Engineer: The target is a PaaI family thioesterase from Zhaonella formicivorans: MEFRGNGMCFGCGESNPIGLKLRFVSEGDLFYSKYTPKPEFQSYAGVVHGGIVSTLLDEVMANHLLSRGLIVVTAELSVRFIKPVPVNAELKVVSKVKESKGRLSQMEGWIEDGSGQVLARGTAKMMHVGRQQ

The starting binder is an antibody Fv: VH: EVKLEESGGGLVQPGGSMKLSCVASGFTDDIYEMNWVRQSPEKGLEWVAEILDIGYFDVTYYAESVKGRFTISSDKSKRSVYLQMNNLRAEDTGIYFCSLGLGDDDYWGQGTLVTVSS VL: QAVVTQESALTTSPGETVTLTCRSSTGAITEDQYLNWVQEKPDHLFTGLIGGTSSRMPGVPARFSGSLIGDKAALTITGAQTDDEAIYFCALWGRNYYVFGGGTKLTVL

Predicted starting complex, target first:
Amino acid sequence: MEFRGNGMCFGCGESNPIGLKLRFVSEGDLFYSKYTPKPEFQSYAGVVHGGIVSTLLDEVMANHLLSRGLIVVTAELSVRFIKPVPVNAELKVVSKVKESKGRLSQMEGWIEDGSGQVLARGTAKMMHVGRQQ
Amino acid sequence: EVKLEESGGGLVQPGGSMKLSCVASGFTDDIYEMNWVRQSPEKGLEWVAEILDIGYFDVTYYAESVKGRFTISSDKSKRSVYLQMNNLRAEDTGIYFCSLGLGDDDYWGQGTLVTVSS
Amino acid sequence: QAVVTQESALTTSPGETVTLTCRSSTGAITEDQYLNWVQEKPDHLFTGLIGGTSSRMPGVPARFSGSLIGDKAALTITGAQTDDEAIYFCALWGRNYYVFGGGTKLTVL
């Protein structure tokens, strides 16, 4: 199987018309995206759908490793919902590498509101399947 | 105690089929990478097949010498990996080992002998 | 597909430092090939020593270390012991396959 991007990734793809179009900043051990969820992504009124919260966490953690040249597949994603994530408010979606051992990386991520309060937290296990040139 | 136990080897004629099993026990974490490796006097150690048991994207790879004849599969609930071997040839003779994570926590079983002879 | 080459045999003495090497036909060995080292003792008893180039398996003595040196991978035994006499294999990941070297027989006299 060949693991190759085509610009249609729902999380960060530039060519996906319904995608989130996440962009990333790398600062030391941390990797993050600032993102304002559209109302179209809500579940209950004003609250971002849990599936979208999960996508934000998965995407930032996977792109963290891609920024280091590693092509990965998510083997496990665990998400804890702490507080409602509001639509129309700027969020900071953060990733940190917990541990890398062989072809497996263990990641953690969280979503902060504008005051730095953690709204959701995730962990992931990412399997290395290649390297970007 | 971590253990890998292979089974299913034996004597088989060329063109025949055989299925090997490997059962993992004593692990506290999920197992994501399983390999089959064989050893013969003529070729030494030879990697045969890999399964990345990551559920949504189960990924398999095969050595060129076995492509189209061998199929690796897994059963996550039984912590087991299998090797279905078809159209067996004399050069497939060897001791077959299952191994976890060749690139990291590299545990090996004791092996199961496969003899392909007319 | 890569061909992996190792010394066929090496001899050392107790207390000496010995280095085993592993070379790939496709070029310099890199960390994203997850080079590992495996020890074989009599009756086909395999024990993983080093994974991911340099990461020691639990329970493996500190005298074993793995590294990349130039284009090659290396297994260094610092202060060899008589029970280190064994065959040592390296293996690398080539994206869609693994390949083993031919093995190095280490004799400790």

Where does it sit?

Analyst: On strands carrying the target's V73, A75, M127 and V129, beside a basic stretch with K101 and the loop residue R103. The heavy chain covers the hydrophobic patch and pairs acidic side chains with K101 and R103, while the light chain reaches from R103 to R131. Binder residues carry HC or LC, the rest are the target's, and numbering is sequential along each chain. All structures and outcomes here are computed, with no measurement behind them.

Engineer: The first trial is LC W93Y, in CDR-L3. What happens?

Analyst: Predicted affinity falls. The tryptophan lies against R103, V129 and G130, whereas tyrosine reaches only R103, despite adding a hydrogen bond. The pose shifts and HC I54 leaves V73 and A75, suggesting that the broader ring helps seat the antibody.

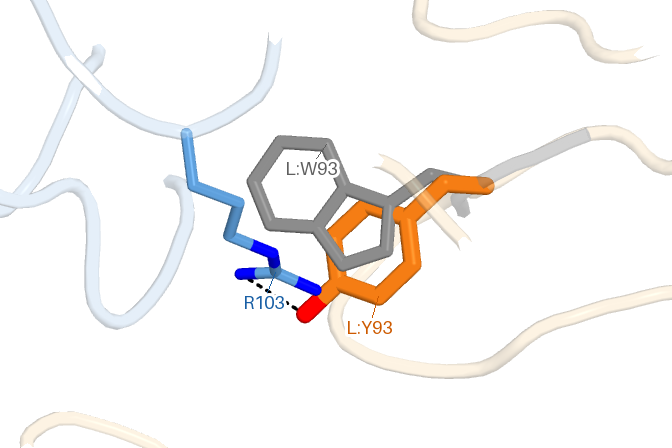
LC W93Y near R103, with the old binder laid onto the new pose, the old side chain gray, the new one orange and target residues blue. Each close-up shows one of several predicted models, with close polar atoms joined by dashes; the text counts only contacts that most of the models share.

Engineer: And HC L52E, in CDR-H2?

Analyst: The modelled interface deteriorates sharply. Leucine rests on M127, and with glutamate no reliable pose emerges. Burying a charge against that nonpolar side chain is probably costly.

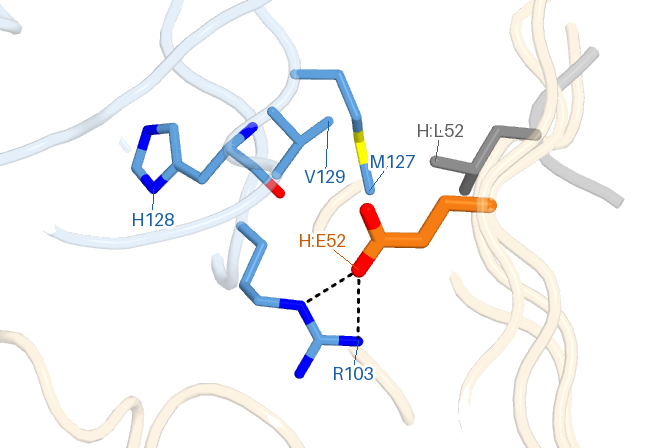
HC L52E with target R103, M127, H128 and V129.

Engineer: What about HC M34I/D106N with LC D32G?

Analyst: Predicted affinity holds level. Neither HC position makes lasting contact, before or after. LC G32 trades the aspartate's salt bridge to R131 for a backbone hydrogen bond, so that charge pair looks dispensable. The starting design remains the parent, on which new replacements are made.

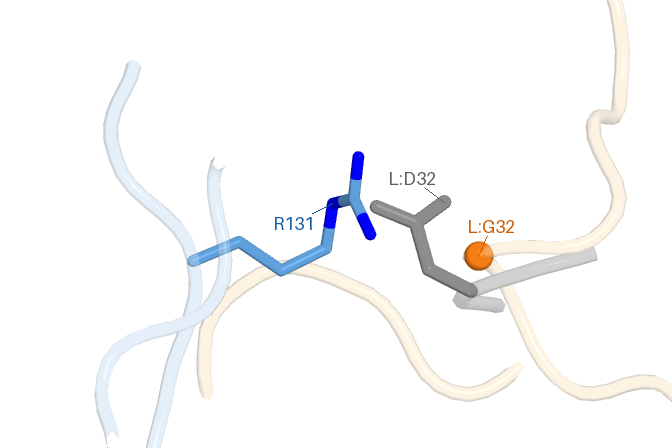
LC D32G beside R131, with the old binder laid onto the new pose.

Engineer: How does HC L52Y/D104W with LC W93E fare?

Analyst: It is predicted to be very harmful. The parent's residues cover M127, the K101 and G102 stretch, and R103, V129 and G130, respectively, while the variant has no dependable pose. Added bulk or the loss of the LC tryptophan could be responsible, but the trial cannot separate them.

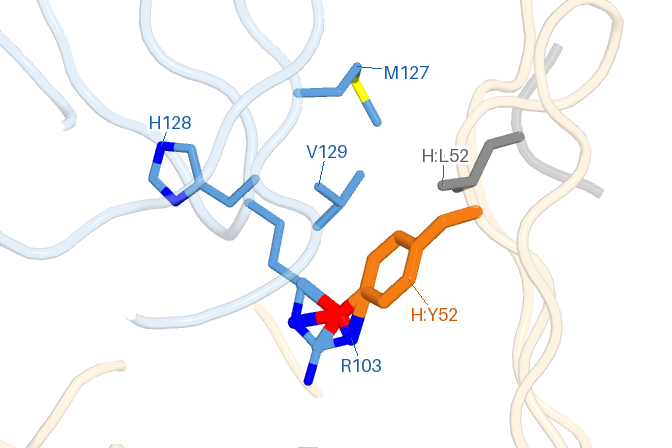
HC L52Y with target R103, M127, H128 and V129.

Engineer: Next is HC E33I/Y56W with LC R95K.

Analyst: The modelled interface improves, and this becomes the parent. In CDR-H1, HC I33 gives up a salt bridge to R103 and instead lies against both R103 and M127. HC W56 reaches V73, where tyrosine had no stable contact, and LC K95 grazes G130 through Q133. Wider hydrophobic coverage plausibly helps, though no single replacement can take the credit.

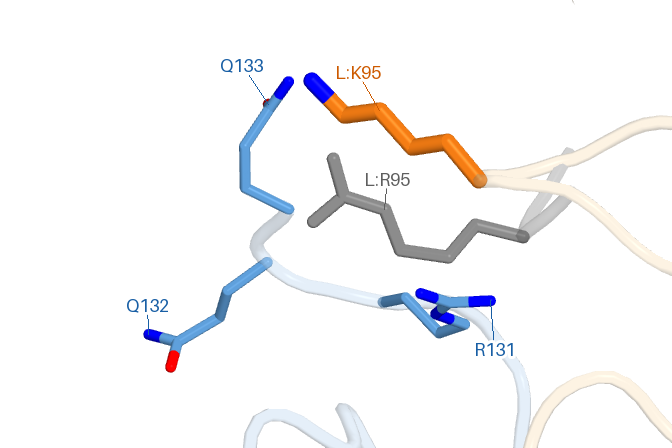
LC R95K near R131, Q132 and Q133, with the old binder laid onto the new pose.

Engineer: On that parent, what does HC I33Y/V59Y with LC G94E do?

Analyst: Predicted affinity falls. HC Y33 keeps both partners and adds a hydrogen bond to the R103 backbone, but HC Y59 retains only F3, losing V129. LC E94 loses glycine's faint contact with R131. The pose shifts, taking HC I54 off M127 and LC W93 off V129, so the larger side chains may disturb the fit.

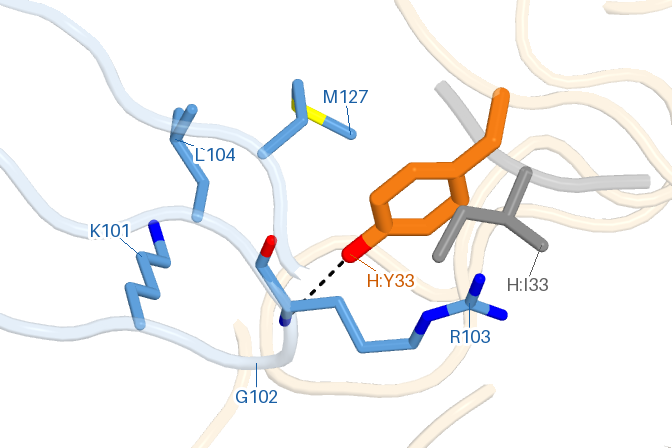
HC I33Y with target K101, G102, R103, L104 and M127.

Engineer: And HC G103R with LC D32S/Y34F?

Analyst: The set is predicted to be harmless, with no gain either. HC R103 in CDR-H3 leans on the target's K101 and L104, and LC S32 hydrogen-bonds to R131. LC F34 loses the hydrogen bond to H128 but stays against G102, R103 and H128, hinting that the ring matters more than its hydroxyl.

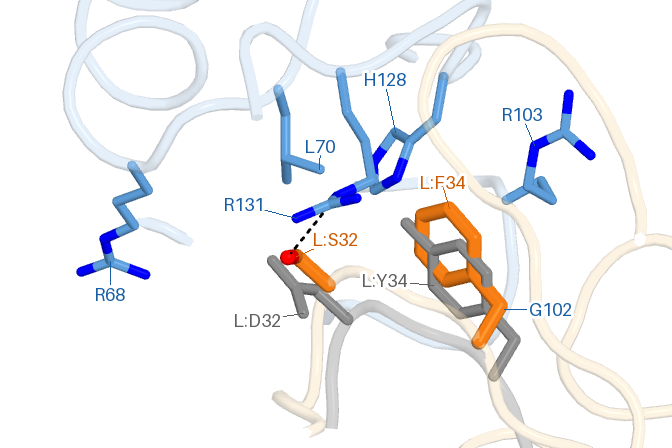
LC D32S/Y34F with target R68, L70, G102, R103, H128 and R131.

Engineer: What comes of HC I31F/E50D/I54D?

Analyst: Predicted affinity falls steeply, and the pose becomes uncertain. In the parent, HC I31 covers A75 and M127, HC I54 covers those and V73, and HC E50 pairs with R103. Aspartate on the hydrophobic patch is a likely problem, but the shorter acid at HC 50 or the bulkier HC F31 could also contribute.

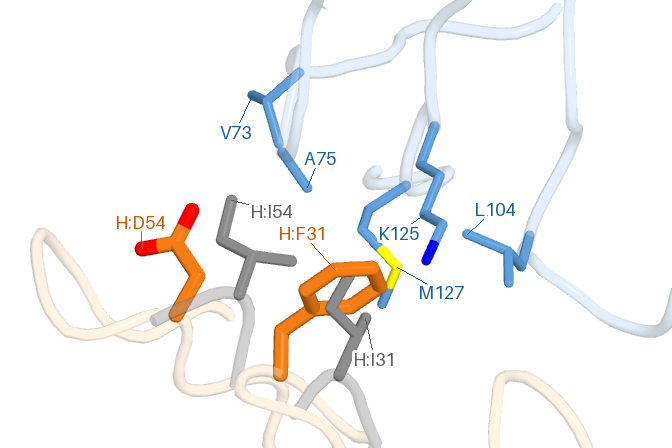
HC I31F/I54D with target V73, A75, L104, K125 and M127.

Engineer: How about LC K95Q alone?

Analyst: The modelled interface is about as good as the parent's. Lysine only brushes the target's C-terminal end, while glutamine settles against Q133 with a hydrogen bond, and HC V59 loses V129. A positive charge seems unnecessary at this edge.

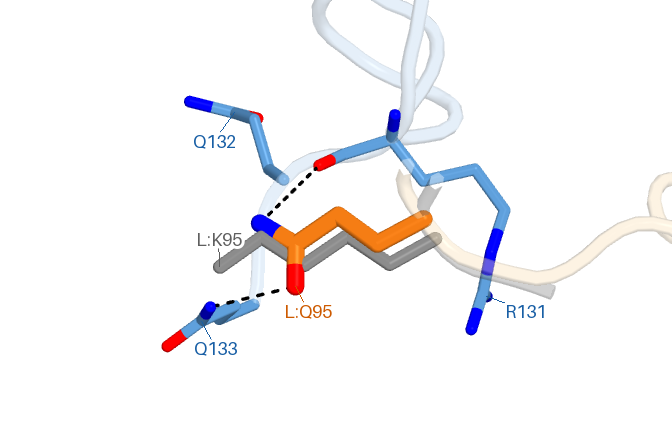
LC K95Q near R131, Q132 and Q133.

Engineer: And HC I33T?

Analyst: Predicted affinity hardly moves. Threonine keeps R103 but loses M127, while HC L52 picks up R103. Isoleucine's contact with M127 therefore seems optional, and a small polar residue can serve. The parent keeps HC I33.

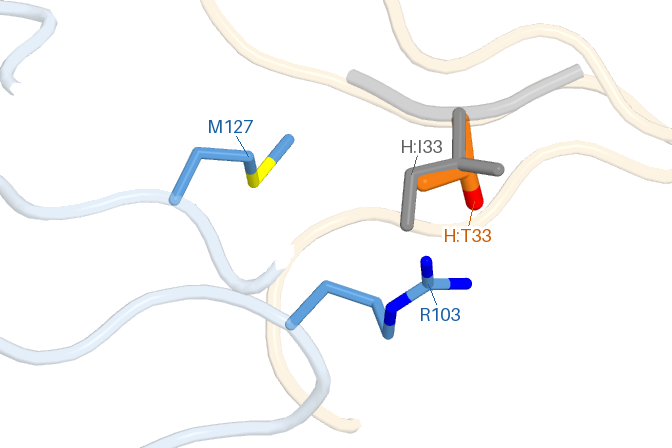
HC I33T with target R103 and M127.

Engineer: What about HC F57Y with LC Q33D/Y34N?

Analyst: This combination is predicted to be harmful. HC Y57 keeps M1 but loses F3 and V73. LC N34 stays on G102 and R103 but lets go of H128, and HC L52 and HC V59 both leave V129. LC D33 gains a salt bridge to R131, which apparently cannot make up for the lost packing.

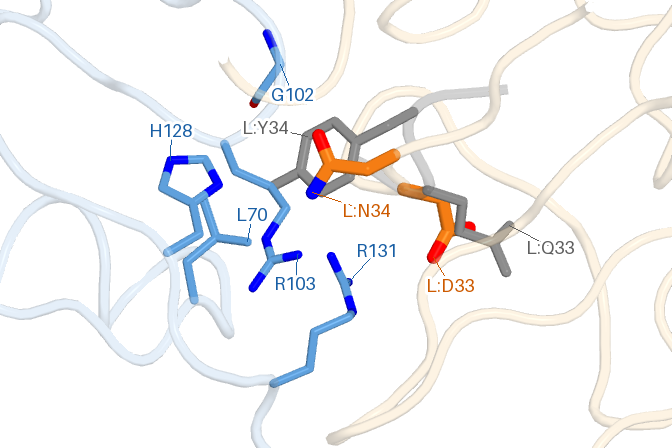
LC Q33D/Y34N with target L70, G102, R103, H128 and R131.

Engineer: Does LC I29V, in CDR-L1, change anything?

Analyst: It is predicted to be harmless and is not kept. Neither side chain makes lasting contact with the target, so trimming a methyl group probably has little to disturb.

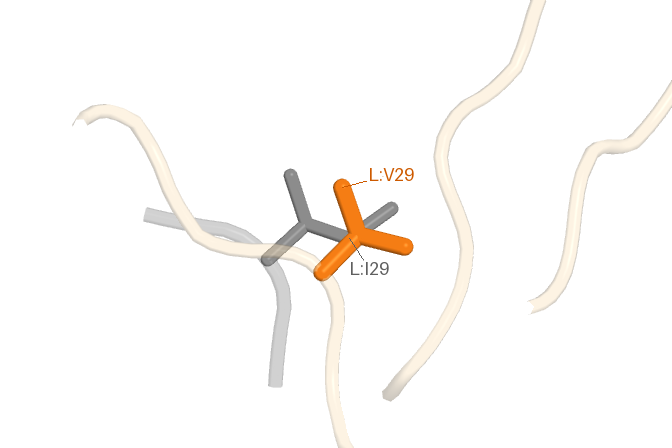
LC I29V, with no target residue close enough to draw.

Engineer: And HC L52I?

Analyst: Predicted affinity rises, making this the new parent. Isoleucine touches M127 and V129, as leucine does, so the new contacts lie elsewhere: HC I31 reaches L104, HC W56 reaches A75, and HC L102 reaches K101. Branching closer to the backbone may let the surrounding loops settle more snugly while keeping the position nonpolar.

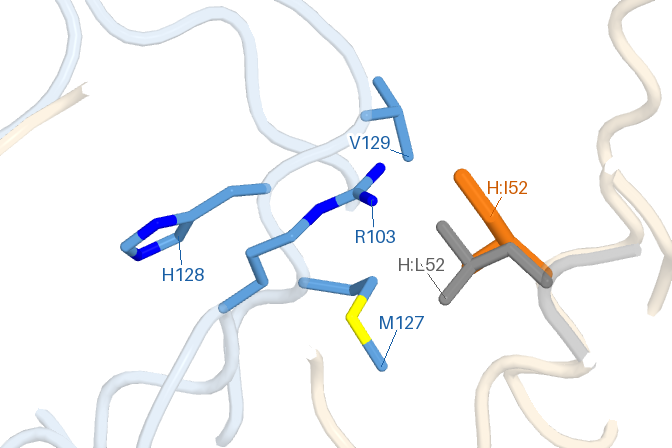
HC L52I with target R103, M127, H128 and V129.

Engineer: What does LC G94L do?

Analyst: The modelled interface is essentially unchanged in quality. Glycine skims R131, leucine finds no stable partner, and HC D104 slips off K101. The added hydrophobic surface seems to go unused, and the parent stands.

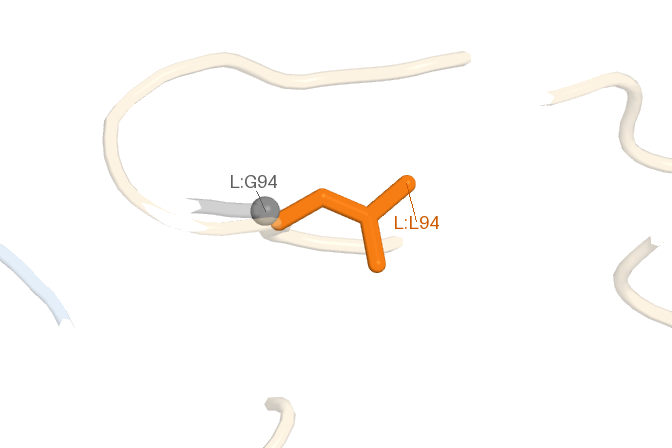
LC G94L, with no target residue close enough to draw.

Engineer: And HC Y32D, in CDR-H1?

Analyst: It is predicted to be severely harmful. Tyrosine only grazes M127, and aspartate sits against it, while HC I31 loses A75 and L104 and HC W56 loses A75. The ring may support its neighbours, or the charge may be unwelcome beside methionine. Its faint direct contact alone does not explain so large a drop.

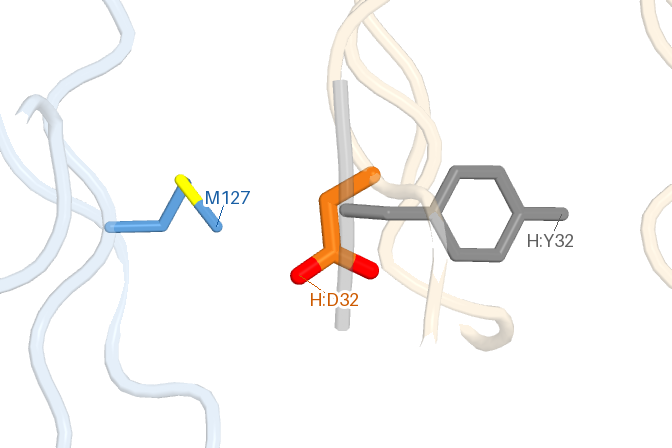
HC Y32D beside target M127.

Engineer: Which design comes out best overall?

Analyst: The one with HC E33I/L52I/Y56W and LC R95K. Its modelled interface is confident, and its predicted affinity is far above that of the start: VH: EVKLEESGGGLVQPGGSMKLSCVASGFTDDIYIMNWVRQSPEKGLEWVAEIIDIGWFDVTYYAESVKGRFTISSDKSKRSVYLQMNNLRAEDTGIYFCSLGLGDDDYWGQGTLVTVSS VL: QAVVTQESALTTSPGETVTLTCRSSTGAITEDQYLNWVQEKPDHLFTGLIGGTSSRMPGVPARFSGSLIGDKAALTITGAQTDDEAIYFCALWGKNYYVFGGGTKLTVL

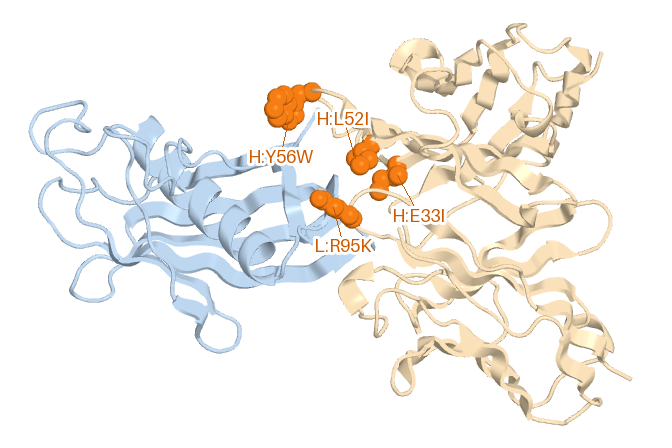
The whole final complex, with the target pale blue, the binder pale orange and side chains that differ from the start as orange spheres.

Engineer: So what does this target want from a binder?

Analyst: The predictions favor nonpolar coverage of V73, A75, L104, M127 and V129, supplied by HC I31, HC I52, HC I54, HC W56 and HC V59. The clearest single gain is isoleucine at HC 52. Around R103, they favor tryptophan at LC 93, probably an aromatic ring at LC 34, and a compact uncharged residue at HC 33. The best design also keeps salt bridges from HC E50 to R103 and from HC D105 to K101, though neither is tested alone.

The edge near R131 appears tolerant, and extra polar contacts there bring no evident benefit. Above all, the predictions argue against acidic residues facing the M127 patch, as at HC 32, HC 52 and probably HC 54, and against giving up broad packing for a new hydrogen bond or salt bridge.